The target is the tRNA lysidine(34) synthetase TilS from Clostridium, possibly a single domain of it: IEALINKDKLDKYSFDYNNCKVHFEVIKDKNNIEFSNNVLIKYFDYDNIKEGLVIRKRKNGDKITPLGMKGNKKLKDIFIDLKVPVELRDQIPILCFDDEIAWIVGYKVSDKFKITNETEKIIKITFTRKE

The binder is a nanobody, numbered sequentially from its first residue, and this is the starting design: QVQLVESGGGLVQAGDSLRLACAASGIDIEYFVMGWFRQAPGKEREYIARIESDGITKYYADSVKGRYTISRDNAKNTAYLQMNSLKPEDTANYYCAAGHPILATSSSSSWYYWGQGTQVTVSS

A model of the two together, with the target as the first chain:
């Protein structure tokens, strides 16, 4: 299931995606954040989002600039490197801002939406399994 | 080749403790949820526990909650199961598994990589 959510609607918004609940929180005071090490909780530069976000399955030709890297890497190559079985790859949520992949959920985040010294607002995104 | 190798099983008496280890090769467990299942003779494989790649978020089956502790050491590429206050009904072949961080659940069919198992026998 593919869902488009406008930037203005994200704060404290929640919805179901497959067997997961997804929650968004916009944090306006970055100086008081305690960042989680949970692989299902990630933080991005809210100010760098122009229109909104989409959560979808992978598409042919998908690529990401992984955090700390300059160049693009194909999602296919990332899944091969991580030993993700082919039959499970379509189930991995791909989170996008403005037609750009921001997060391969559970695995990689994009360098393009990382928090910087110029960031004023942060979006915290949490995936929770429904069990 | 991906390989999960369990160790630490054996014969113990009721009330004893055992610690199982699962050494992984061919994958980096940092990118996987790790889990333990068991199978007693004549029974279906039973979910025991899983631990997220963060090493903190843990889930347990009701049958072992409070007695078993799952842990992991990503630097050693190894997951562990500490089993305390063992009972004869805990006798089973114990299997390590690795799965995707968002997909792996209490269902054995949601896990992709499996070990060969290590036998735990608890005598009365």
């Amino acid at each position: 299931i593919e869902a488009l959510i406008n930037k203005d609607k994200l704060d404290k918004y929640s919805f179901d995606y497959n067997n997961c609940k997804v929650h968004f929180e916009v944090i306006k005071d970055k100086n008081n954040i305690e960042f989680s090490n949970n692989v299902l909780i990630k933080y991005f530069d809210y100010d760098n989002i122009k229109e909104g976000l989409v959560i979808r399955k992978r598409k042919n030709g998908d690529k990401i600039t992984p955090l700390g890297m300059k160049g693009n890497k194909k999602l296919k190559d990332i899944f091969i490197d991580l030993k993700v079985p082919v039959e499970l790859r379509d189930q991995i949520p791909i989170l996008c801002f403005d037609d750009e992949i921001a997060w391969i959920v559970g695995y990689k985040v994009s360098d393009k939406f990382k928090i910087t010294n110029e960031t004023e607002k942060i979006i915290k995104i949490t995936f929770t399994r429904k069990e | 080749q991906v390989q999960l190798v369990e160790s630490g099983g054996g014969l113990v008496q009721a009330g004893d403790s055992l610690r199982l280890a699962c050494a992984a090769s061919g994958i980096d467990i940092e990118y996987f949820v790790m889990g333990w299942f068991r199978q007693a003779p004549g029974k279906e494989r039973e979910y025991i526990a899983r631990i997220e790649s963060d090493g903190i978020t843990k889930y347990y089956a009701d049958s072992v909650k409070g007695r078993y502790t799952i842990s992991r050491d990503n630097a050693k590429n190894t997951a562990y199961l500490q089993m305390n206050s063992l009972k004869p009904e805990d006798t089973a072949n114990y299997y390590c598994a690795a799965g995707h961080p968002i997909l792996a659940t209490s269902s054995s069919s949601s896990w992709y990589y499996w070990g060969q198992g290590t036998q735990v026998t608890v005598s009365s």

Every structure here is computed, and every effect on binding is a model's estimate that no experiment has yet tested.

## Aspartate 54 to tyrosine

Position 54 lies in CDR2 of the binder. What happens when a small, negatively charged side chain there gives way to a large aromatic one?

Result: predicted binding is unchanged, so the working design keeps Asp54. The aspartate rests against the target's Asn38, while the tyrosine settles on the target's Val39 instead. Nearby, the binder's Arg50 and Tyr112 gain contacts with Arg129 and Val84, but Pro101 loses its contact with Tyr107. These gains and losses may simply offset each other.

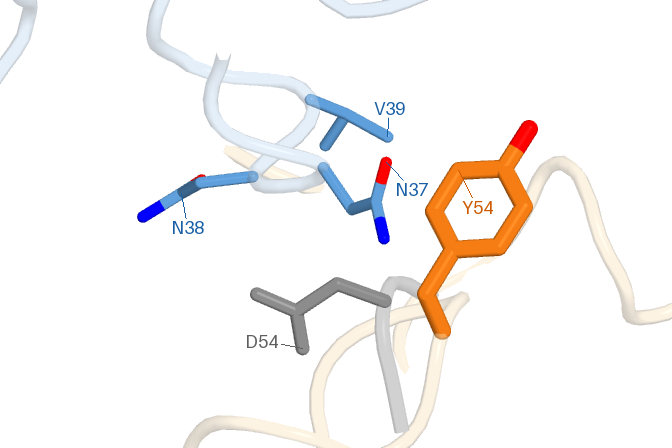
Aspartate 54 to tyrosine, with the old side chain in gray, the new one in orange and the target's Asn37, Asn38 and Val39 in blue. Dashes in these pictures mark polar contacts in a single prediction; the discussion ignores those that don't recur across predictions.

## Tyrosine 31 to histidine

Tyr31 sits in CDR1. Does this position need its phenol ring, or will the smaller, more polar ring of histidine serve?

Result: this mutant comes out level with the working design in the prediction, and Tyr31 stays. Both side chains lie against the same two target residues, Leu82 and Tyr107. Since either ring keeps both contacts, a similar outcome is easy to accept, though that reading is an inference.

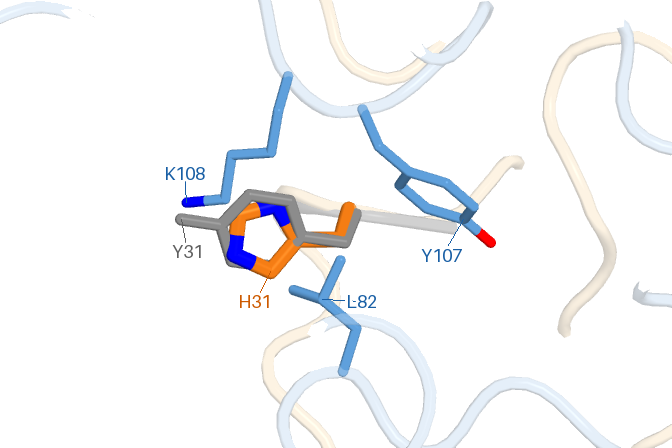
Tyrosine 31 to histidine, beside the target's Leu82, Tyr107 and Lys108.

## Proline 101 to valine

Pro101 belongs to CDR3, the longest of the binding loops. Can another compact, nonpolar residue take the place of proline?

Result: the substitution performs about equally in silico, and it is not carried forward. Proline touches the target's Gly106 and Tyr107, and its backbone hydrogen-bonds to Arg129. Valine keeps that hydrogen bond and the Gly106 contact, but exchanges Tyr107 for Val39 and Leu40. One nonpolar contact set probably stands in for another.

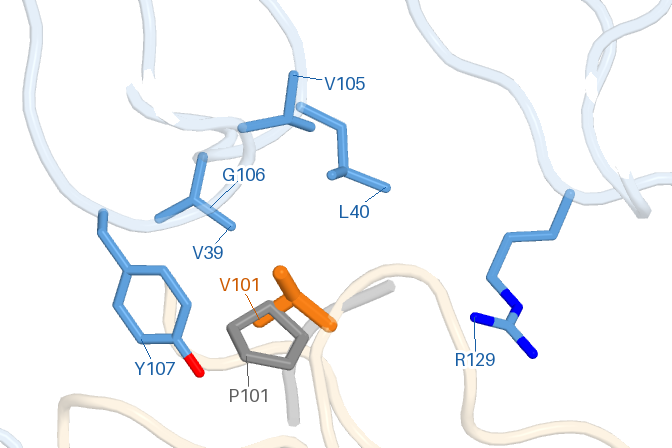
Proline 101 to valine, among the target's Val39, Leu40, Val105, Gly106, Tyr107 and Arg129.

## Isoleucine 27 to glutamate

Ile27 is in CDR1. What does the interface make of a negative charge where a nonpolar side chain used to be?

Result: the model rates this mutant about as likely to bind as the working design, which therefore keeps Ile27. The isoleucine lies along the target's Lys83, and the glutamate forms a salt bridge with that same lysine. Opposite charges suit each other, but the gain may be balanced by the lost nonpolar contact. Pro101 also lets go of Tyr107.

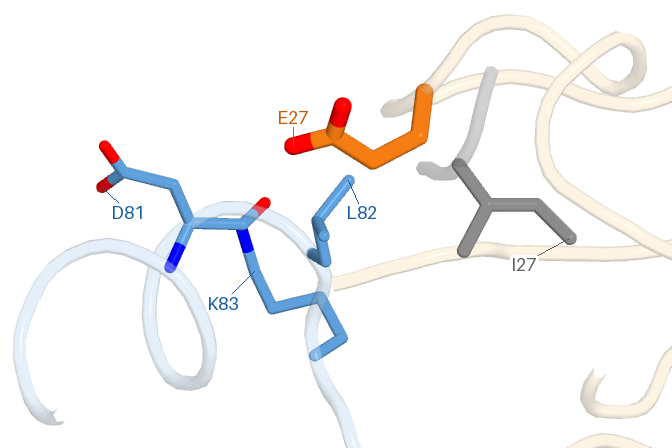
Isoleucine 27 to glutamate, near the target's Asp81, Leu82 and Lys83.

## Alanine 104 to valine

Position 104 is in CDR3, where alanine offers only a single methyl group. Does a somewhat larger nonpolar side chain change anything?

Result: this mutant outperforms the working design in silico, so Val104 is carried forward. Alanine makes only marginal contact with the target's Arg129, whereas valine rests firmly against it. Elsewhere in the loop, Ile102 gains contact with Pro93. The extra nonpolar surface may help, but this inference is tentative.

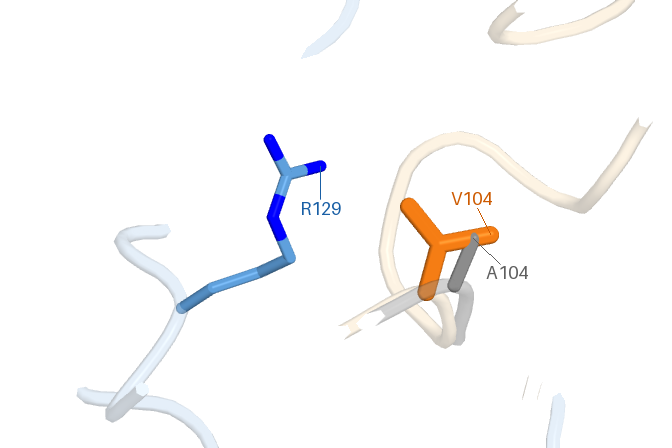
Alanine 104 to valine, beside the target's Arg129.

## Tyrosine 59 to leucine

Tyr59 stands at the edge of CDR2, and the working design now contains Val104. What if its aromatic ring and hydroxyl are replaced by a plain, branched nonpolar chain?

Result: the substitution is predicted to boost binding, and Leu59 joins the working design. Yet the tyrosine only grazes the target's Arg129, and the leucine has no lasting target contact at all. Direct contact at position 59 therefore cannot explain the gain. The backbone of Val104 does pick up a hydrogen bond to Arg129, which may contribute.

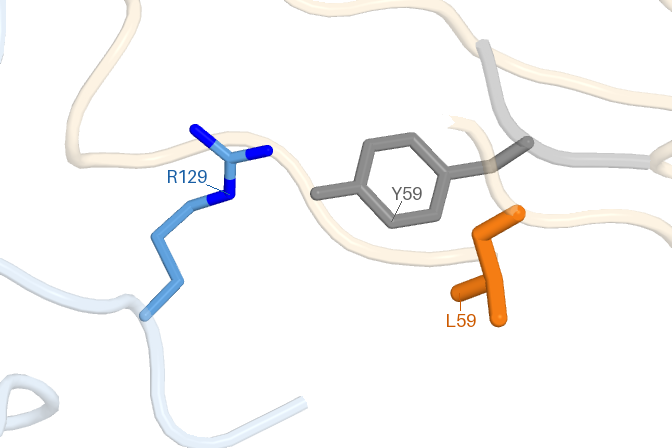
Tyrosine 59 to leucine, near the target's Arg129.

## Histidine 100 to phenylalanine

His100 is in CDR3. Is this a place for a polar ring that can hydrogen-bond, or for a purely nonpolar one?

Result: the phenylalanine mutant comes out ahead in the prediction and becomes the working design. Histidine touches the target's Ile92 and Tyr107 and hydrogen-bonds to Tyr107. Phenylalanine gives those up and lies against Lys83, Val84, Pro85 and Leu88, while the binder's Leu103 gains Ile92. A nonpolar side chain probably suits this largely nonpolar patch better than a polar one.

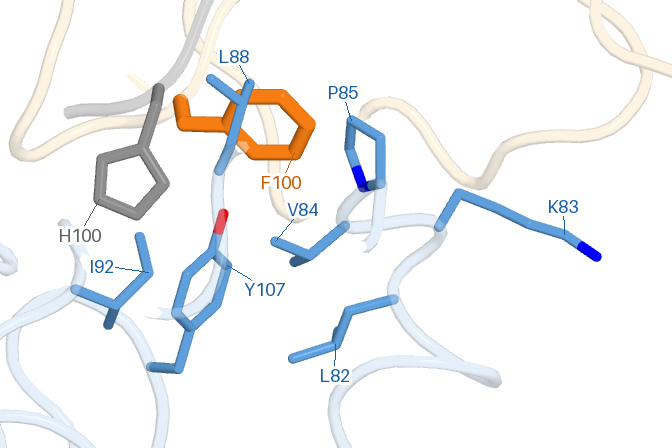
Histidine 100 to phenylalanine, among the target's Lys83, Val84, Pro85, Leu88, Ile92 and Tyr107.

## Proline 101 to methionine

Position 101 comes up again, now with Phe100 as its neighbor. Does a longer, more flexible nonpolar side chain do well here?

Result: predicted binding is reduced, and Pro101 stays. Proline now touches the target's Val39 and Tyr107, with its backbone hydrogen-bonded to Arg129. Methionine keeps all of this, adds Gly106 and gains a backbone hydrogen bond to Tyr107, although Leu103 loses Ile92. On balance, the contacts do not account for the setback.

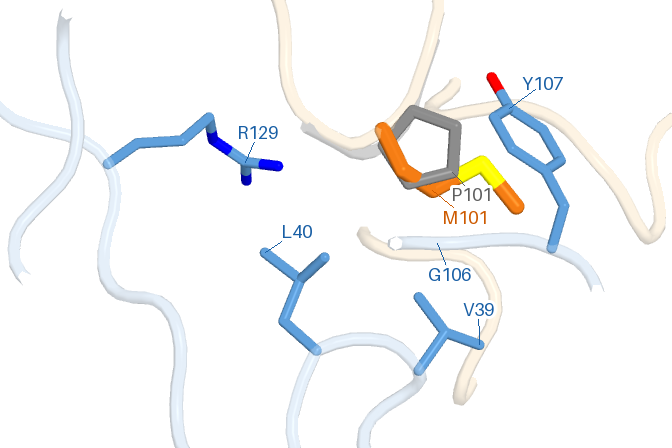
Proline 101 to methionine, beside the target's Val39, Leu40, Gly106, Tyr107 and Arg129.

## Isoleucine 102 to valine

Ile102 is a CDR3 residue. How much does it matter if this side chain is shortened by one carbon?

Result: the two designs are predicted to bind about equally well, so the working design retains Ile102. Isoleucine reaches the target's Cys20, Leu40, Ile92, Pro93, Val105 and Phe127; valine holds on to only Ile92 and Pro93. Such a loss might be expected to cost more. Perhaps staying nonpolar is enough here, but the contacts alone do not show why.

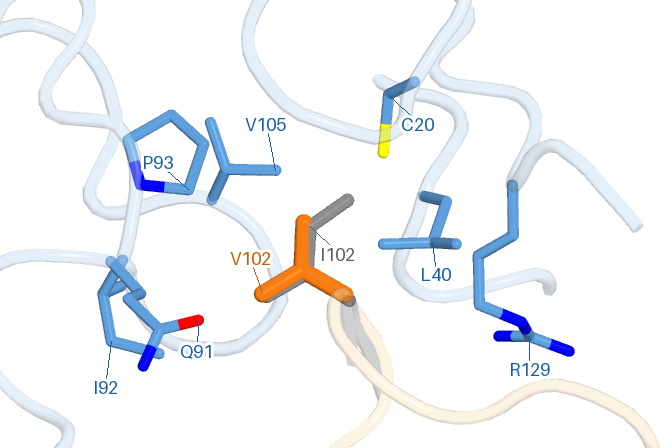
Isoleucine 102 to valine, among the target's Cys20, Leu40, Ile92, Pro93 and Val105.

## Glycine 99 to asparagine

Gly99 is near the start of CDR3 and has no side chain beyond hydrogen. Can the loop accept a polar side chain here?

Result: this mutant is less likely to bind, by the model, and Gly99 remains. Neither glycine nor asparagine holds any steady contact with the target. The one recorded change is that Leu103 loses Ile92, which is too little to explain the outcome with confidence.

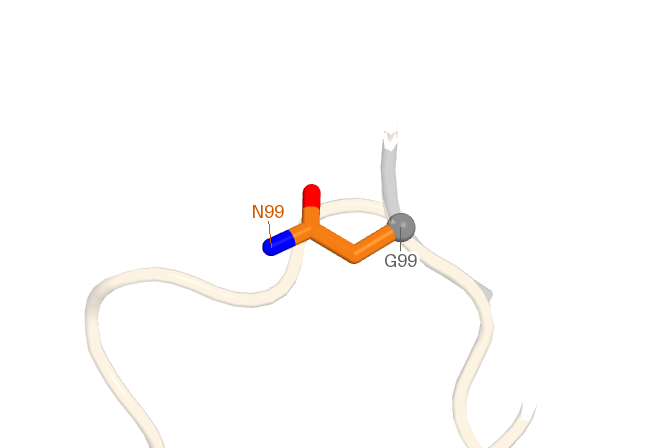
Glycine 99 to asparagine, with no target residue close enough to be drawn.

## Serine 53 to aspartate

Ser53 is in CDR2. What follows when a small neutral side chain becomes a negatively charged one?

Result: the aspartate mutant underperforms in silico, and the working design keeps Ser53. Serine just brushes the target's Val39, while aspartate rests against it more fully. More contact does not mean a better prediction here. A plausible reason is that a charged group gains little from a nonpolar neighbor such as valine.

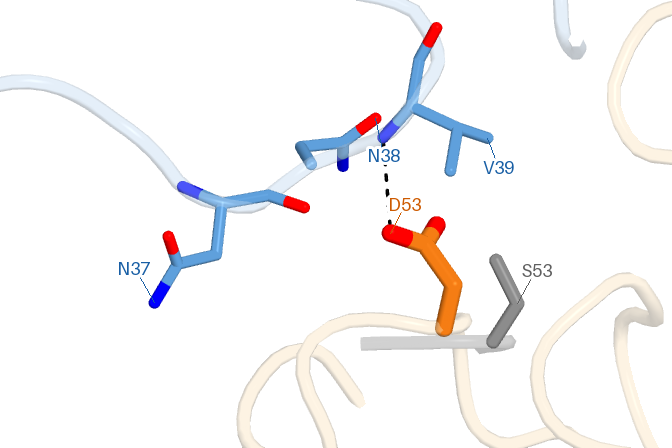
Serine 53 to aspartate, near the target's Asn37, Asn38 and Val39.

## Tyrosine 113 to glutamate

Tyr113 lies toward the end of CDR3. With the target's positively charged Lys83 in the neighborhood, could an acidic side chain replace the tyrosine?

Result: the substitution is predicted to diminish binding by a large margin, and Tyr113 stays. The tyrosine side chain hydrogen-bonds to the backbone of Lys83 and also rests against that residue. Glutamate makes no steady contact with the target, and Phe100 loses Lys83 as well. Losing this anchor is the likely cause; the opposite charge forms no salt bridge to make up for it.

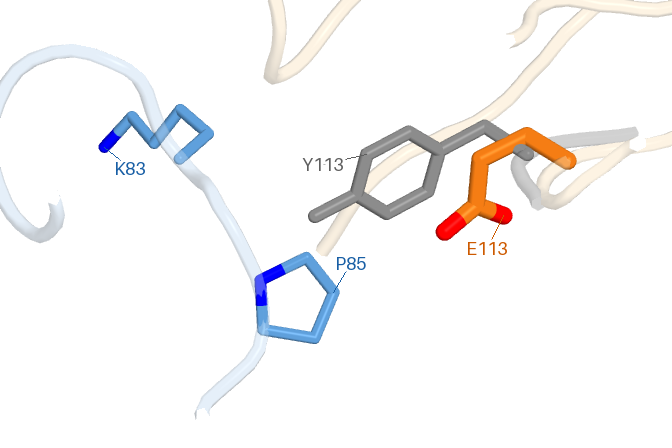
Tyrosine 113 to glutamate, beside the target's Lys83 and Pro85.

## Phenylalanine 100 to leucine

Position 100 returns with a sharper question. Does it need an aromatic ring, or only a nonpolar side chain?

Result: predicted binding holds steady, and Phe100 is kept. Phenylalanine touches the target's Lys83, Val84, Pro85 and Leu88; leucine touches Val84, Leu88 and Ile92. Tyr113 gains Pro85 while Leu103 loses Ile92. Nonpolar character, rather than aromaticity, seems to be what counts.

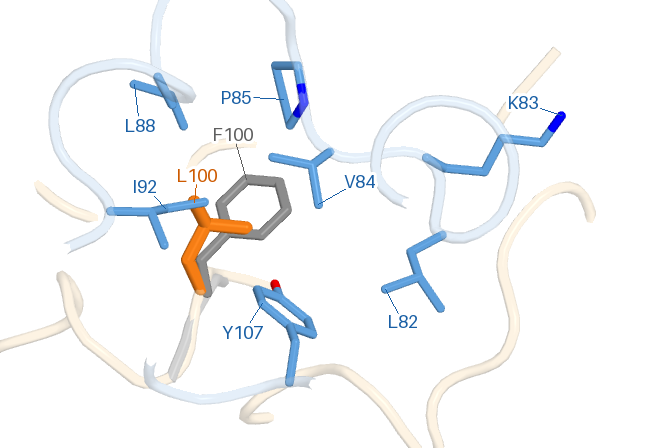
Phenylalanine 100 to leucine, among the target's Lys83, Val84, Pro85, Leu88 and Ile92.

## Isoleucine 56 to serine

Ile56 is in CDR2. What if its nonpolar side chain becomes a small polar one?

Result: this mutant comes out behind in the prediction, so Ile56 remains. Neither residue has a steady contact with the target. Asp54 even gains a side-chain hydrogen bond to the backbone of the target's Asn38. The contacts leave the poorer outcome unexplained.

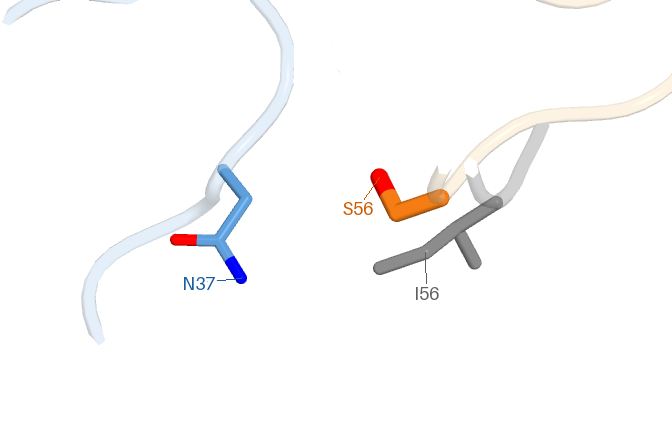
Isoleucine 56 to serine, near the target's Asn37.

## Valine 104 to alanine

This mutant restores the starting residue at position 104, but now alongside Leu59 and Phe100. Does the working design still depend on valine?

Result: by the model, the two are about equally likely to bind, and Val104 is kept. Both residues hold the backbone hydrogen bond to the target's Arg129, but alanine loses the side-chain contact. Thr105 moves against Arg129, which may compensate, while Leu103 loses Ile92.

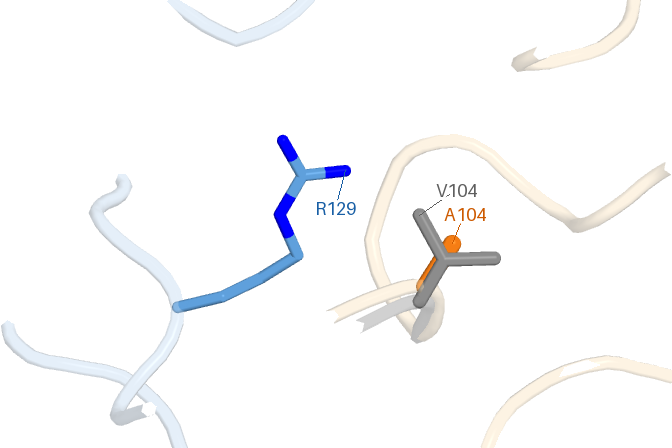
Valine 104 to alanine, beside the target's Arg129.

## The final design

The overall best is the working design with Leu59, Phe100 and Val104. It is predicted to bind far better than the starting design, and its modeled interface is confident.

The final sequence: QVQLVESGGGLVQAGDSLRLACAASGIDIEYFVMGWFRQAPGKEREYIARIESDGITKLYADSVKGRYTISRDNAKNTAYLQMNSLKPEDTANYYCAAGFPILVTSSSSSWYYWGQGTQVTVSS

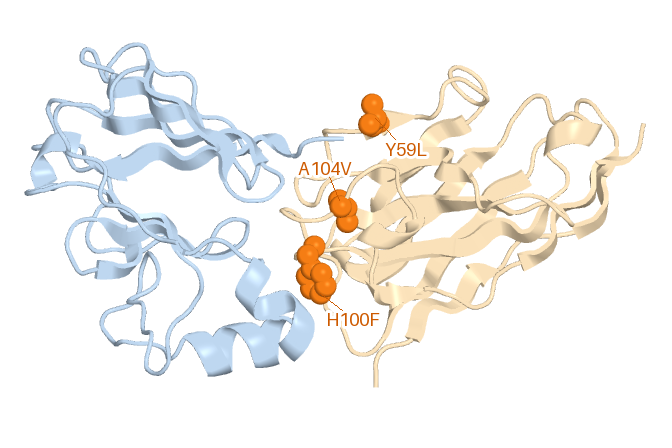
The whole final complex, with the target in pale blue, the binder in pale orange and the side chains that differ from the start as orange spheres.

## What this target wants from a binder

The predictions favor a CDR3 that is largely nonpolar where it meets the target. Position 100 wants a nonpolar side chain: phenylalanine improves on histidine, and leucine does about as well. Position 102 accepts isoleucine or valine. Position 101 takes proline or valine, but methionine is disfavored, even though all three keep the backbone hydrogen bond to Arg129.

Tyr113 is the most sensitive position tested. Its side chain holds the backbone of Lys83, and glutamate is the substitution to avoid. At position 104, valine helps early on but is no better than alanine later, so its value seems to depend on the surrounding design.

CDR1 is more forgiving: position 27 takes isoleucine or glutamate beside Lys83, and position 31 takes tyrosine or histidine. In CDR2, position 54 tolerates aspartate or tyrosine, but aspartate at 53 is best avoided. The salt bridges from Arg50 to Glu131 and from Glu52 to Arg129 persist in the final model, though neither residue is varied.

Finally, positions with little or no contact still matter. Leucine is favored at 59, glycine over asparagine at 99 and isoleucine over serine at 56, for reasons the contacts do not settle.